Client: A glutamate on one of the target's strands stands out, with two positive binder side chains paired against it. The target is a bacterial multi-ubiquitin domain-containing protein, or possibly one domain of it: MSTQNENAAGGGARGKPPSSKLVEIEVNGNPVEMAKEEASGLEVKQAAIAQGVNIQANFVLQQELPNGSSKIIGDDDPVHLHKHLRFTAIAPDDNS

The starting design is an 87-residue minibinder: SYEEYEKRKKSLIKRFEKLIKFGEDILSNPMPKEKKLNMLEAFINGLLVVYEKVKDDEEFKKEKKILKKYLKIAEEKIKEIEKEKNQ

How do they fit together?

Consultant: All structures and binding outcomes here are computed, not measured. That glutamate, target E33, forms salt bridges with binder R15 and K53. The binder's first helix rests F22 on target I49 and A50, while its second runs across target L22, E33 to A35, L42 and Q46. Each candidate is compared with the parent, the best design so far.

Client: What about K18I with K68E? Neither lysine keeps a contact with the target.

Consultant: The pair is predicted to boost binding and becomes the parent. I18, on the first helix, packs against target G52, while E68, on the third, makes no lasting contact. Added nonpolar contact may help, though the mutations are not separated.

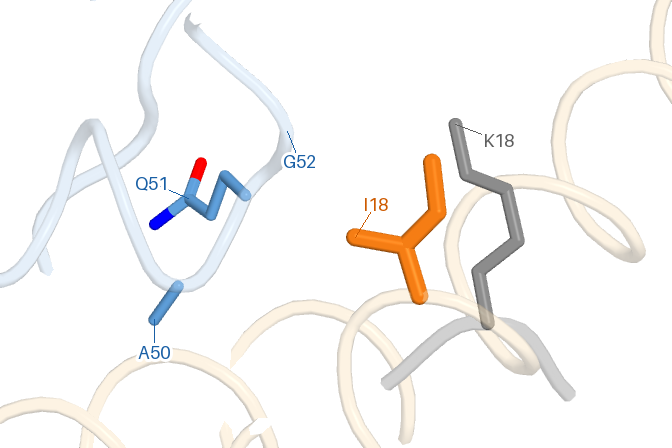
K18I near target A50, Q51 and G52, with the old side chain gray, the new one orange and target residues blue. Each close-up shows one of several predicted models, with close polar atoms joined by dashes; only those that persist from model to model count as bonds in the text.

Client: And R15K with N45H? R15 pairs with target E33, and N45 touches target M34 and hydrogen-bonds to the backbone of E33 and A35.

Consultant: Affinity is expected to be sharply reduced, and no reliable placement emerges. Lysine keeps the charge but has less reach, and a histidine ring may not reproduce asparagine's backbone bonds.

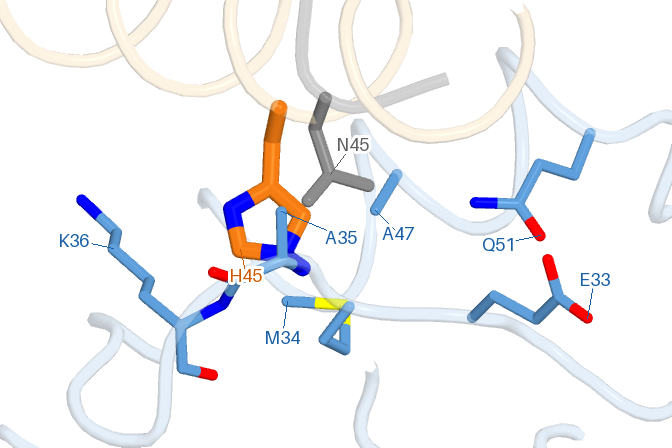
N45H beside target E33, M34, A35 and K36.

Client: M39Y comes with E75Q. M39 only grazes target Q46, and E75 sits apart on the third helix.

Consultant: These are predicted to diminish binding greatly, leaving the complex uncertain. Tyrosine may be too bulky at the interface's edge, although E75Q could contribute.

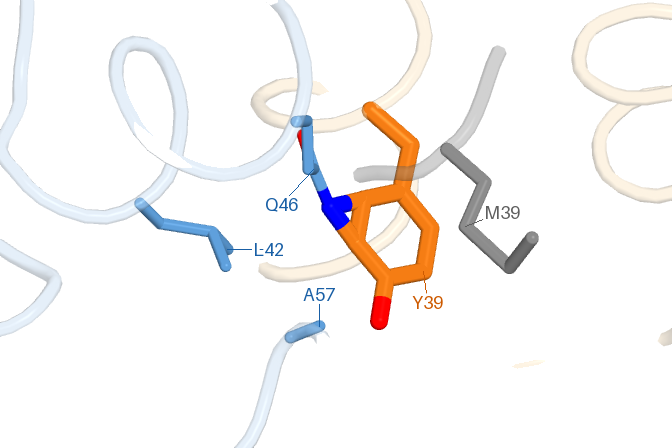
M39Y near target L42, Q46 and A57.

Client: How do R15Q and N38Q fare? R15 has its salt bridge to target E33, and N38 leans on target L42.

Consultant: They are expected to enhance affinity, and both carry forward. The binder shifts, setting Q15 against target A50 and Q51. Q38 touches target L42 and D75, and hydrogen-bonds to D76 and the D75 backbone. Binder K35 also pairs with target D75, while binder F22 moves to target Q46. These contacts plausibly outweigh the lost salt bridge.

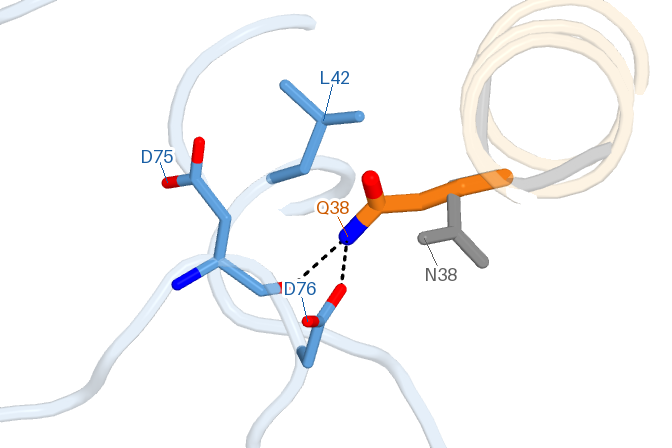
N38Q by target L42, D75 and D76, with the old binder overlaid on the new pose.

Client: What of N45Y with L71I? N45 now bonds to the backbone of target A35 and touches K36, while L71 has no stable target contact.

Consultant: The candidate is predicted to diminish binding severely and has no dependable pose. As with histidine, a ring replaces a small amide, which suggests that close backbone bonding matters here.

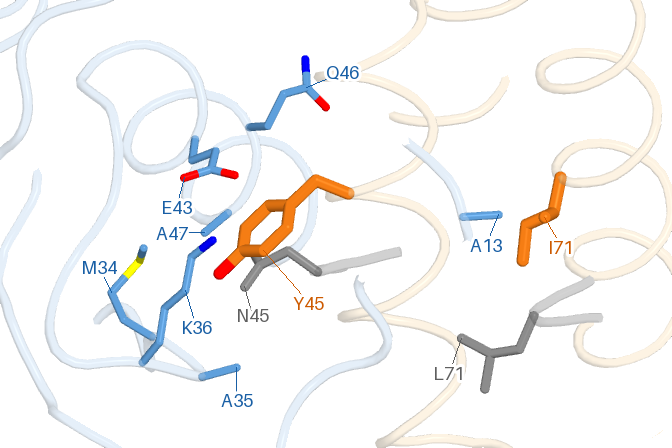
N45Y and L71I, with target M34, A35, K36 and E43 among the residues shown.

Client: Suppose L48I joins E75S. L48 rests on target A35, and E75 makes no regular contact.

Consultant: Expect much reduced affinity. I48 still meets target A35 and S75 stays clear, but the binder slides, losing the salt bridge from its K35 to target D75. Isoleucine branches near the backbone, which may alter the helix's fit.

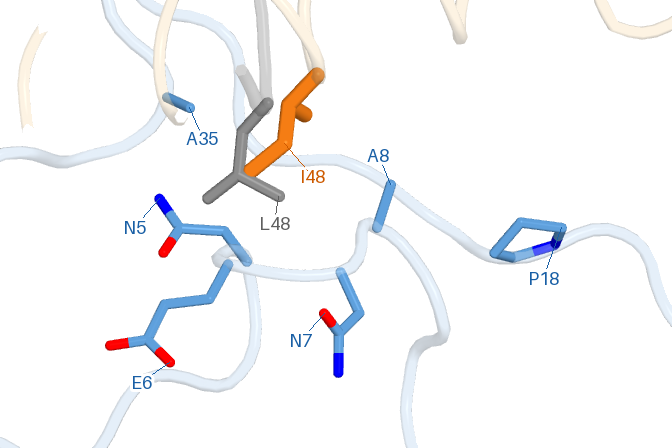
L48I near target P18, A35 and N5 to A8.

Client: What happens with Y51H and E52Y? Y51 lies off the interface, and E52 touches target L22.

Consultant: Together they are predicted to diminish binding substantially. Y52 reaches target S20 and L22, while H51 finds no partner. The pose shifts, and binder Q15, K35 and A42 each lose a contact, so the ring's local gain may cost more elsewhere.

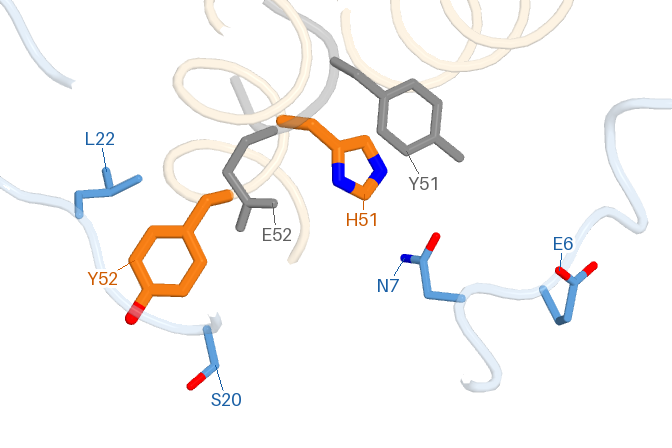
E52Y and Y51H, with target E6, N7, S20 and L22.

Client: And Q38Y with L48I? Q38 touches target L42 and bonds to D75 and D76, while L48 covers target A35.

Consultant: This pairing is expected to reduce affinity steeply. In a shifted pose, I48 meets target P18 and A35, but Y38 keeps only L42. Losing the amide's hydrogen bonds is one likely cost, and L48I may be another.

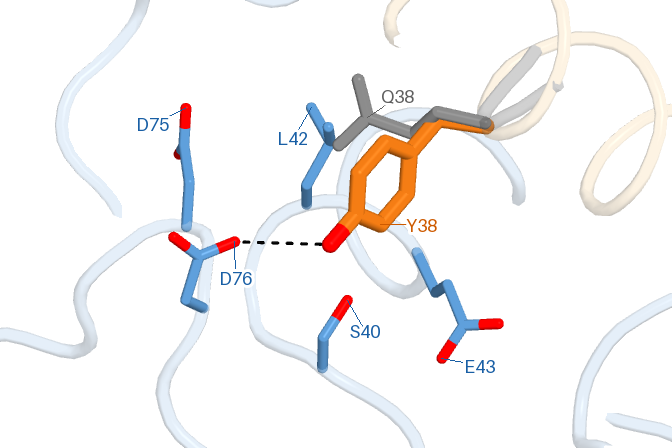
Q38Y near target L42, D75 and D76, with the old binder superimposed on the new pose.

Client: Consider E41Y with V49M. E41 sits near the like-charged target E43, and V49 nestles among target L22, E33, M34 and A35.

Consultant: Binding is predicted to be greatly diminished. The binder docks differently, with M49 on target I49 and Y41 out of steady contact. Methionine may be too long for the space valine fills.

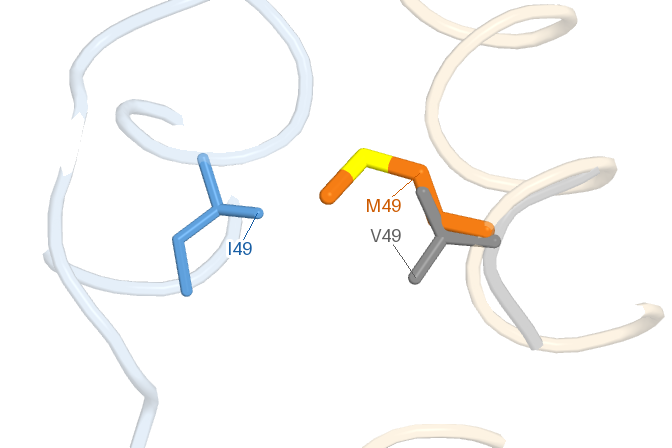
V49M and target I49, with the old binder placed over the new pose.

Client: What about L19N with M39A? L19 has no persistent target contact, and M39 now brushes target L42.

Consultant: This candidate is predicted to boost binding, so it takes over as parent. N19 skims target A50, A39 skims target L42, and binder K35 loses its salt bridge. The contacts do not explain the gain.

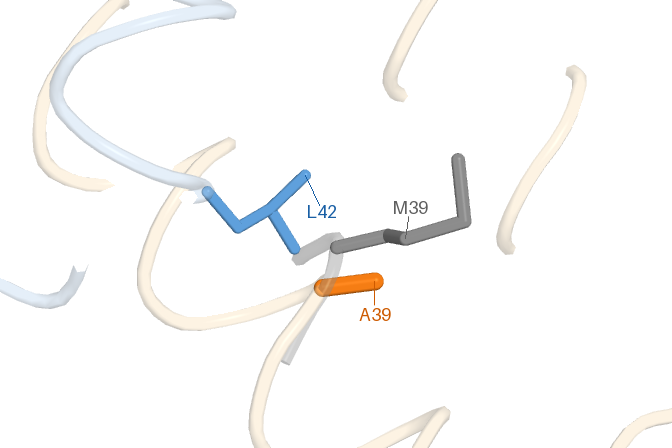
M39A next to target L42.

Client: Then K35Q with A42N? K35 is now unpaired, and binder A42 lies against target L42 and E43.

Consultant: They are expected to reduce affinity heavily, and the binder's position becomes uncertain. Alanine lets the helices approach closely, so asparagine may crowd that spot.

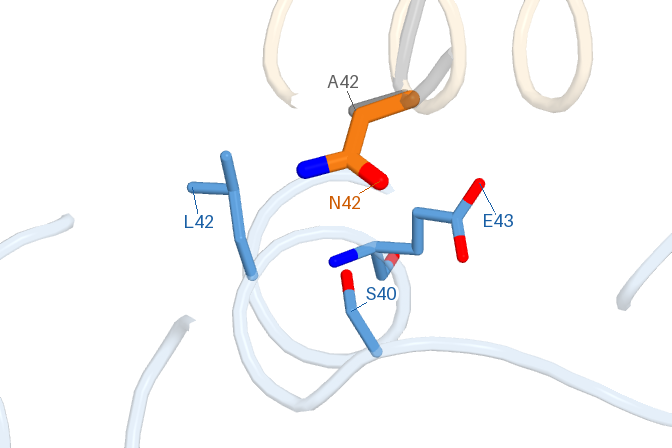
A42N by target S40, L42 and E43, with the variant overlaid on the parent's pose.

Client: And F22L with A42R? Binder F22 rests on target Q46, and A42 on target L42 and E43.

Consultant: The pair is predicted to diminish binding drastically, with no trustworthy arrangement. Arginine could in principle pair with target E43, but probably lacks room. Leucine also gives up phenylalanine's broad face.

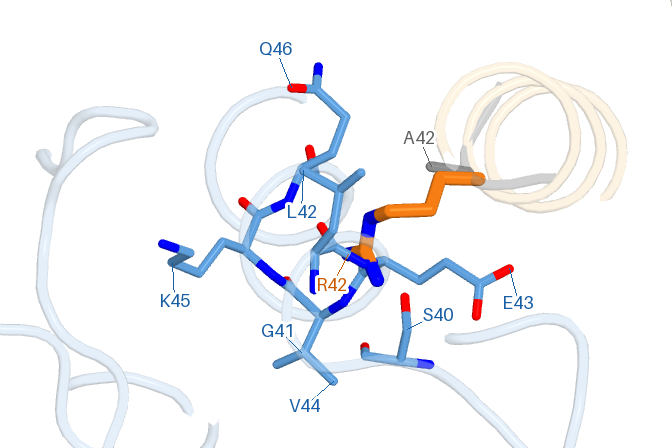
A42R along target S40 to Q46, with the variant superimposed on the parent's pose.

Client: How about E41Y with L48Y? E41 still neighbors target E43, and L48 touches target A35.

Consultant: Affinity is expected to stay about the same, and the parent is kept. The tyrosines only brush those same residues. Removing the charge repulsion may offset looser packing, or both positions may accept tyrosine. This also points toward V49M in the earlier E41Y candidate, although the parent differs.

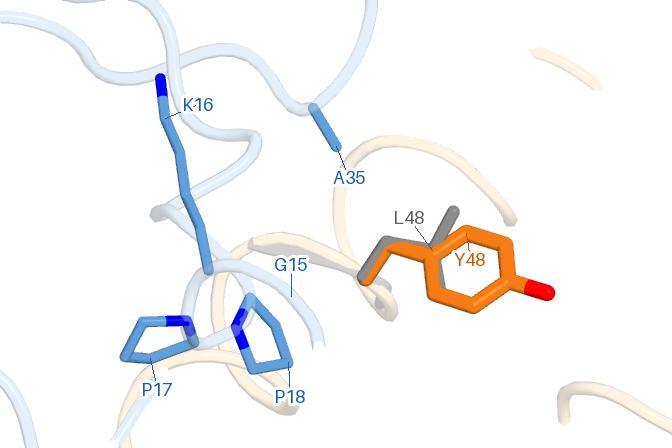
L48Y near target A35 and G15 to P18.

Client: What do F22V and Q38M do? F22 contacts target Q46, while Q38 now only grazes target L42 and D76.

Consultant: They are predicted to diminish binding markedly, and no convincing complex forms. Valine may fall short of target Q46, and methionine lacks the amide that suits the nearby aspartates.

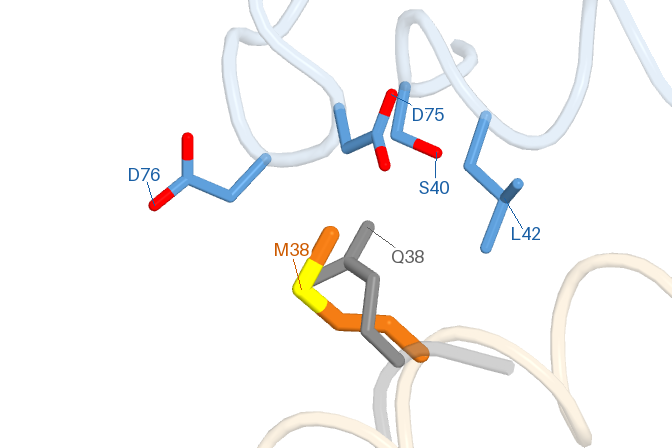
Q38M beside target S40, L42, D75 and D76.

Client: And F22W with E82Q? F22 has its contact with target Q46, and E82, on the third helix, has none that lasts.

Consultant: A large reduction in affinity is expected. Yet W22 still meets target Q46, Q82 stays clear, and binder Q38 regains contacts with target L42 and D75. Nothing in these contacts accounts for the loss.

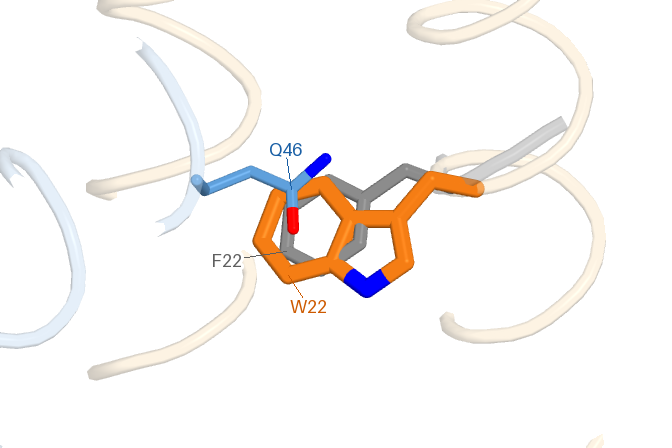
F22W against target Q46.

Client: What about L48I with V49A? L48 touches target A35, and V49 spans target L22 and E33 to A35.

Consultant: Binding is predicted to be strongly diminished, with no credible pose. Alanine probably leaves a gap where valine fits, though L48I appears in other poor candidates too.

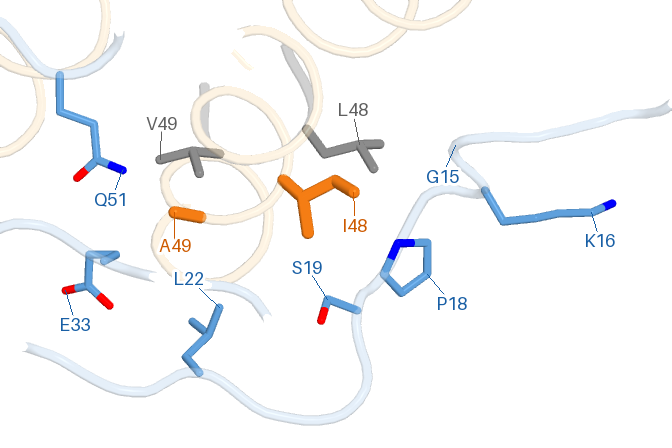
V49A and L48I, with target P18, L22 and E33 among the residues shown.

Client: How do Y2E and E17K compare? Both are on the first helix, without steady target contacts.

Consultant: They are predicted to leave binding essentially unchanged, so the parent stays. Neither new side chain engages the target, which probably explains it.

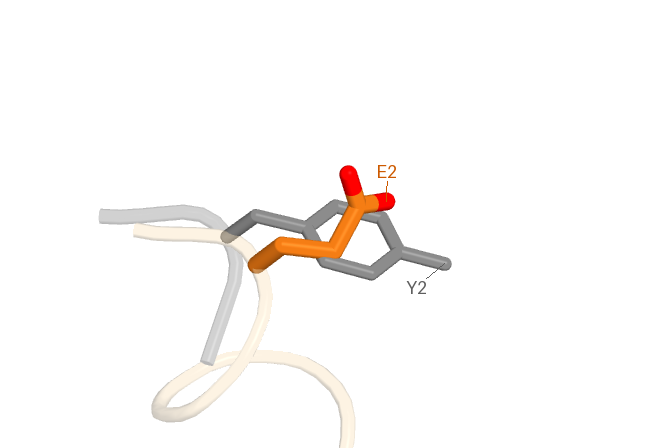
Y2E, with no target residue near enough to draw.

Client: And Q15S with I78D? Q15 lies against target A50 and Q51, while I78 is away from the target on the third helix.

Consultant: These are expected to reduce affinity greatly, and the docking becomes unreliable. Serine may be too short to reach, or aspartate may disrupt the binder's own packing.

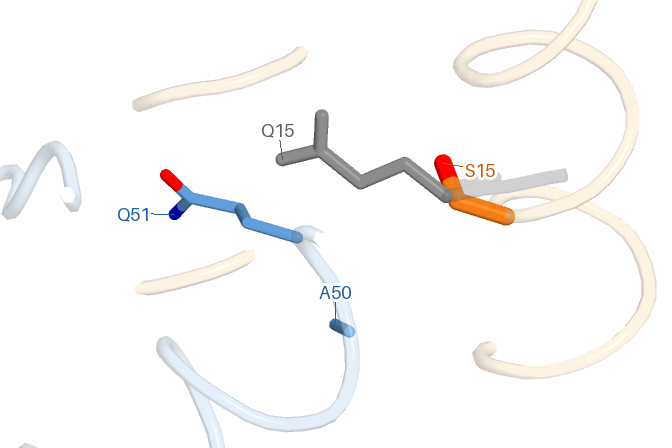
Q15S near target A50 and Q51, with the variant overlaid on the parent's pose.

Client: Which design is best overall?

Consultant: The parent carrying R15Q, K18I, L19N, N38Q, M39A and K68E. It has a confidently modelled interface and far better predicted binding than the start. Its sequence is: SYEEYEKRKKSLIKQFEINIKFGEDILSNPMPKEKKLQALEAFINGLLVVYEKVKDDEEFKKEKKILEKYLKIAEEKIKEIEKEKNQ

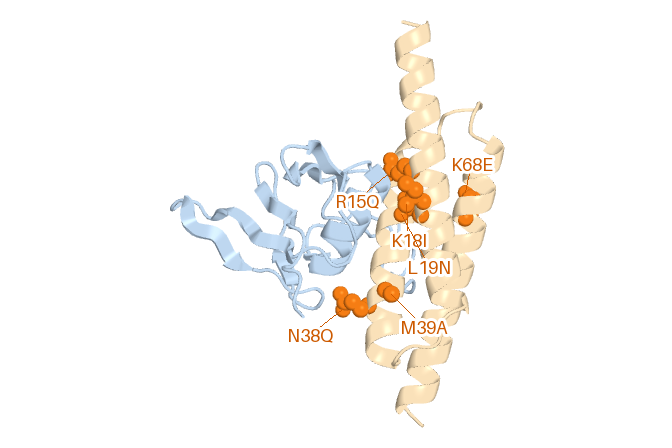
The whole final complex, with the target pale blue, the binder pale orange and the side chains that differ from the start as orange spheres.

Client: So what does this target want from a binder?

Consultant: The predictions favor a close-fitting second helix: compact, nonpolar V49 against target L22 and E33 to A35, the small amide N45 bonding to the A35 backbone, and tiny A42 against target L42 and E43. Binder L48, E52 and K53 complete that face, with K53's positive charge meeting target E33. On the first helix, they favor neutral Q15 and nonpolar I18 by target A50, and aromatic F22 on target Q46. Glutamine at binder position 38 suits the target's aspartates, though its contact ends up light.

Because mutations come in pairs, individual effects remain inferences. Still, the predictions weigh against enlarging binder position 42, resizing 22 or 49, placing rings at 38, 39, 45 or 52, and using isoleucine at 48.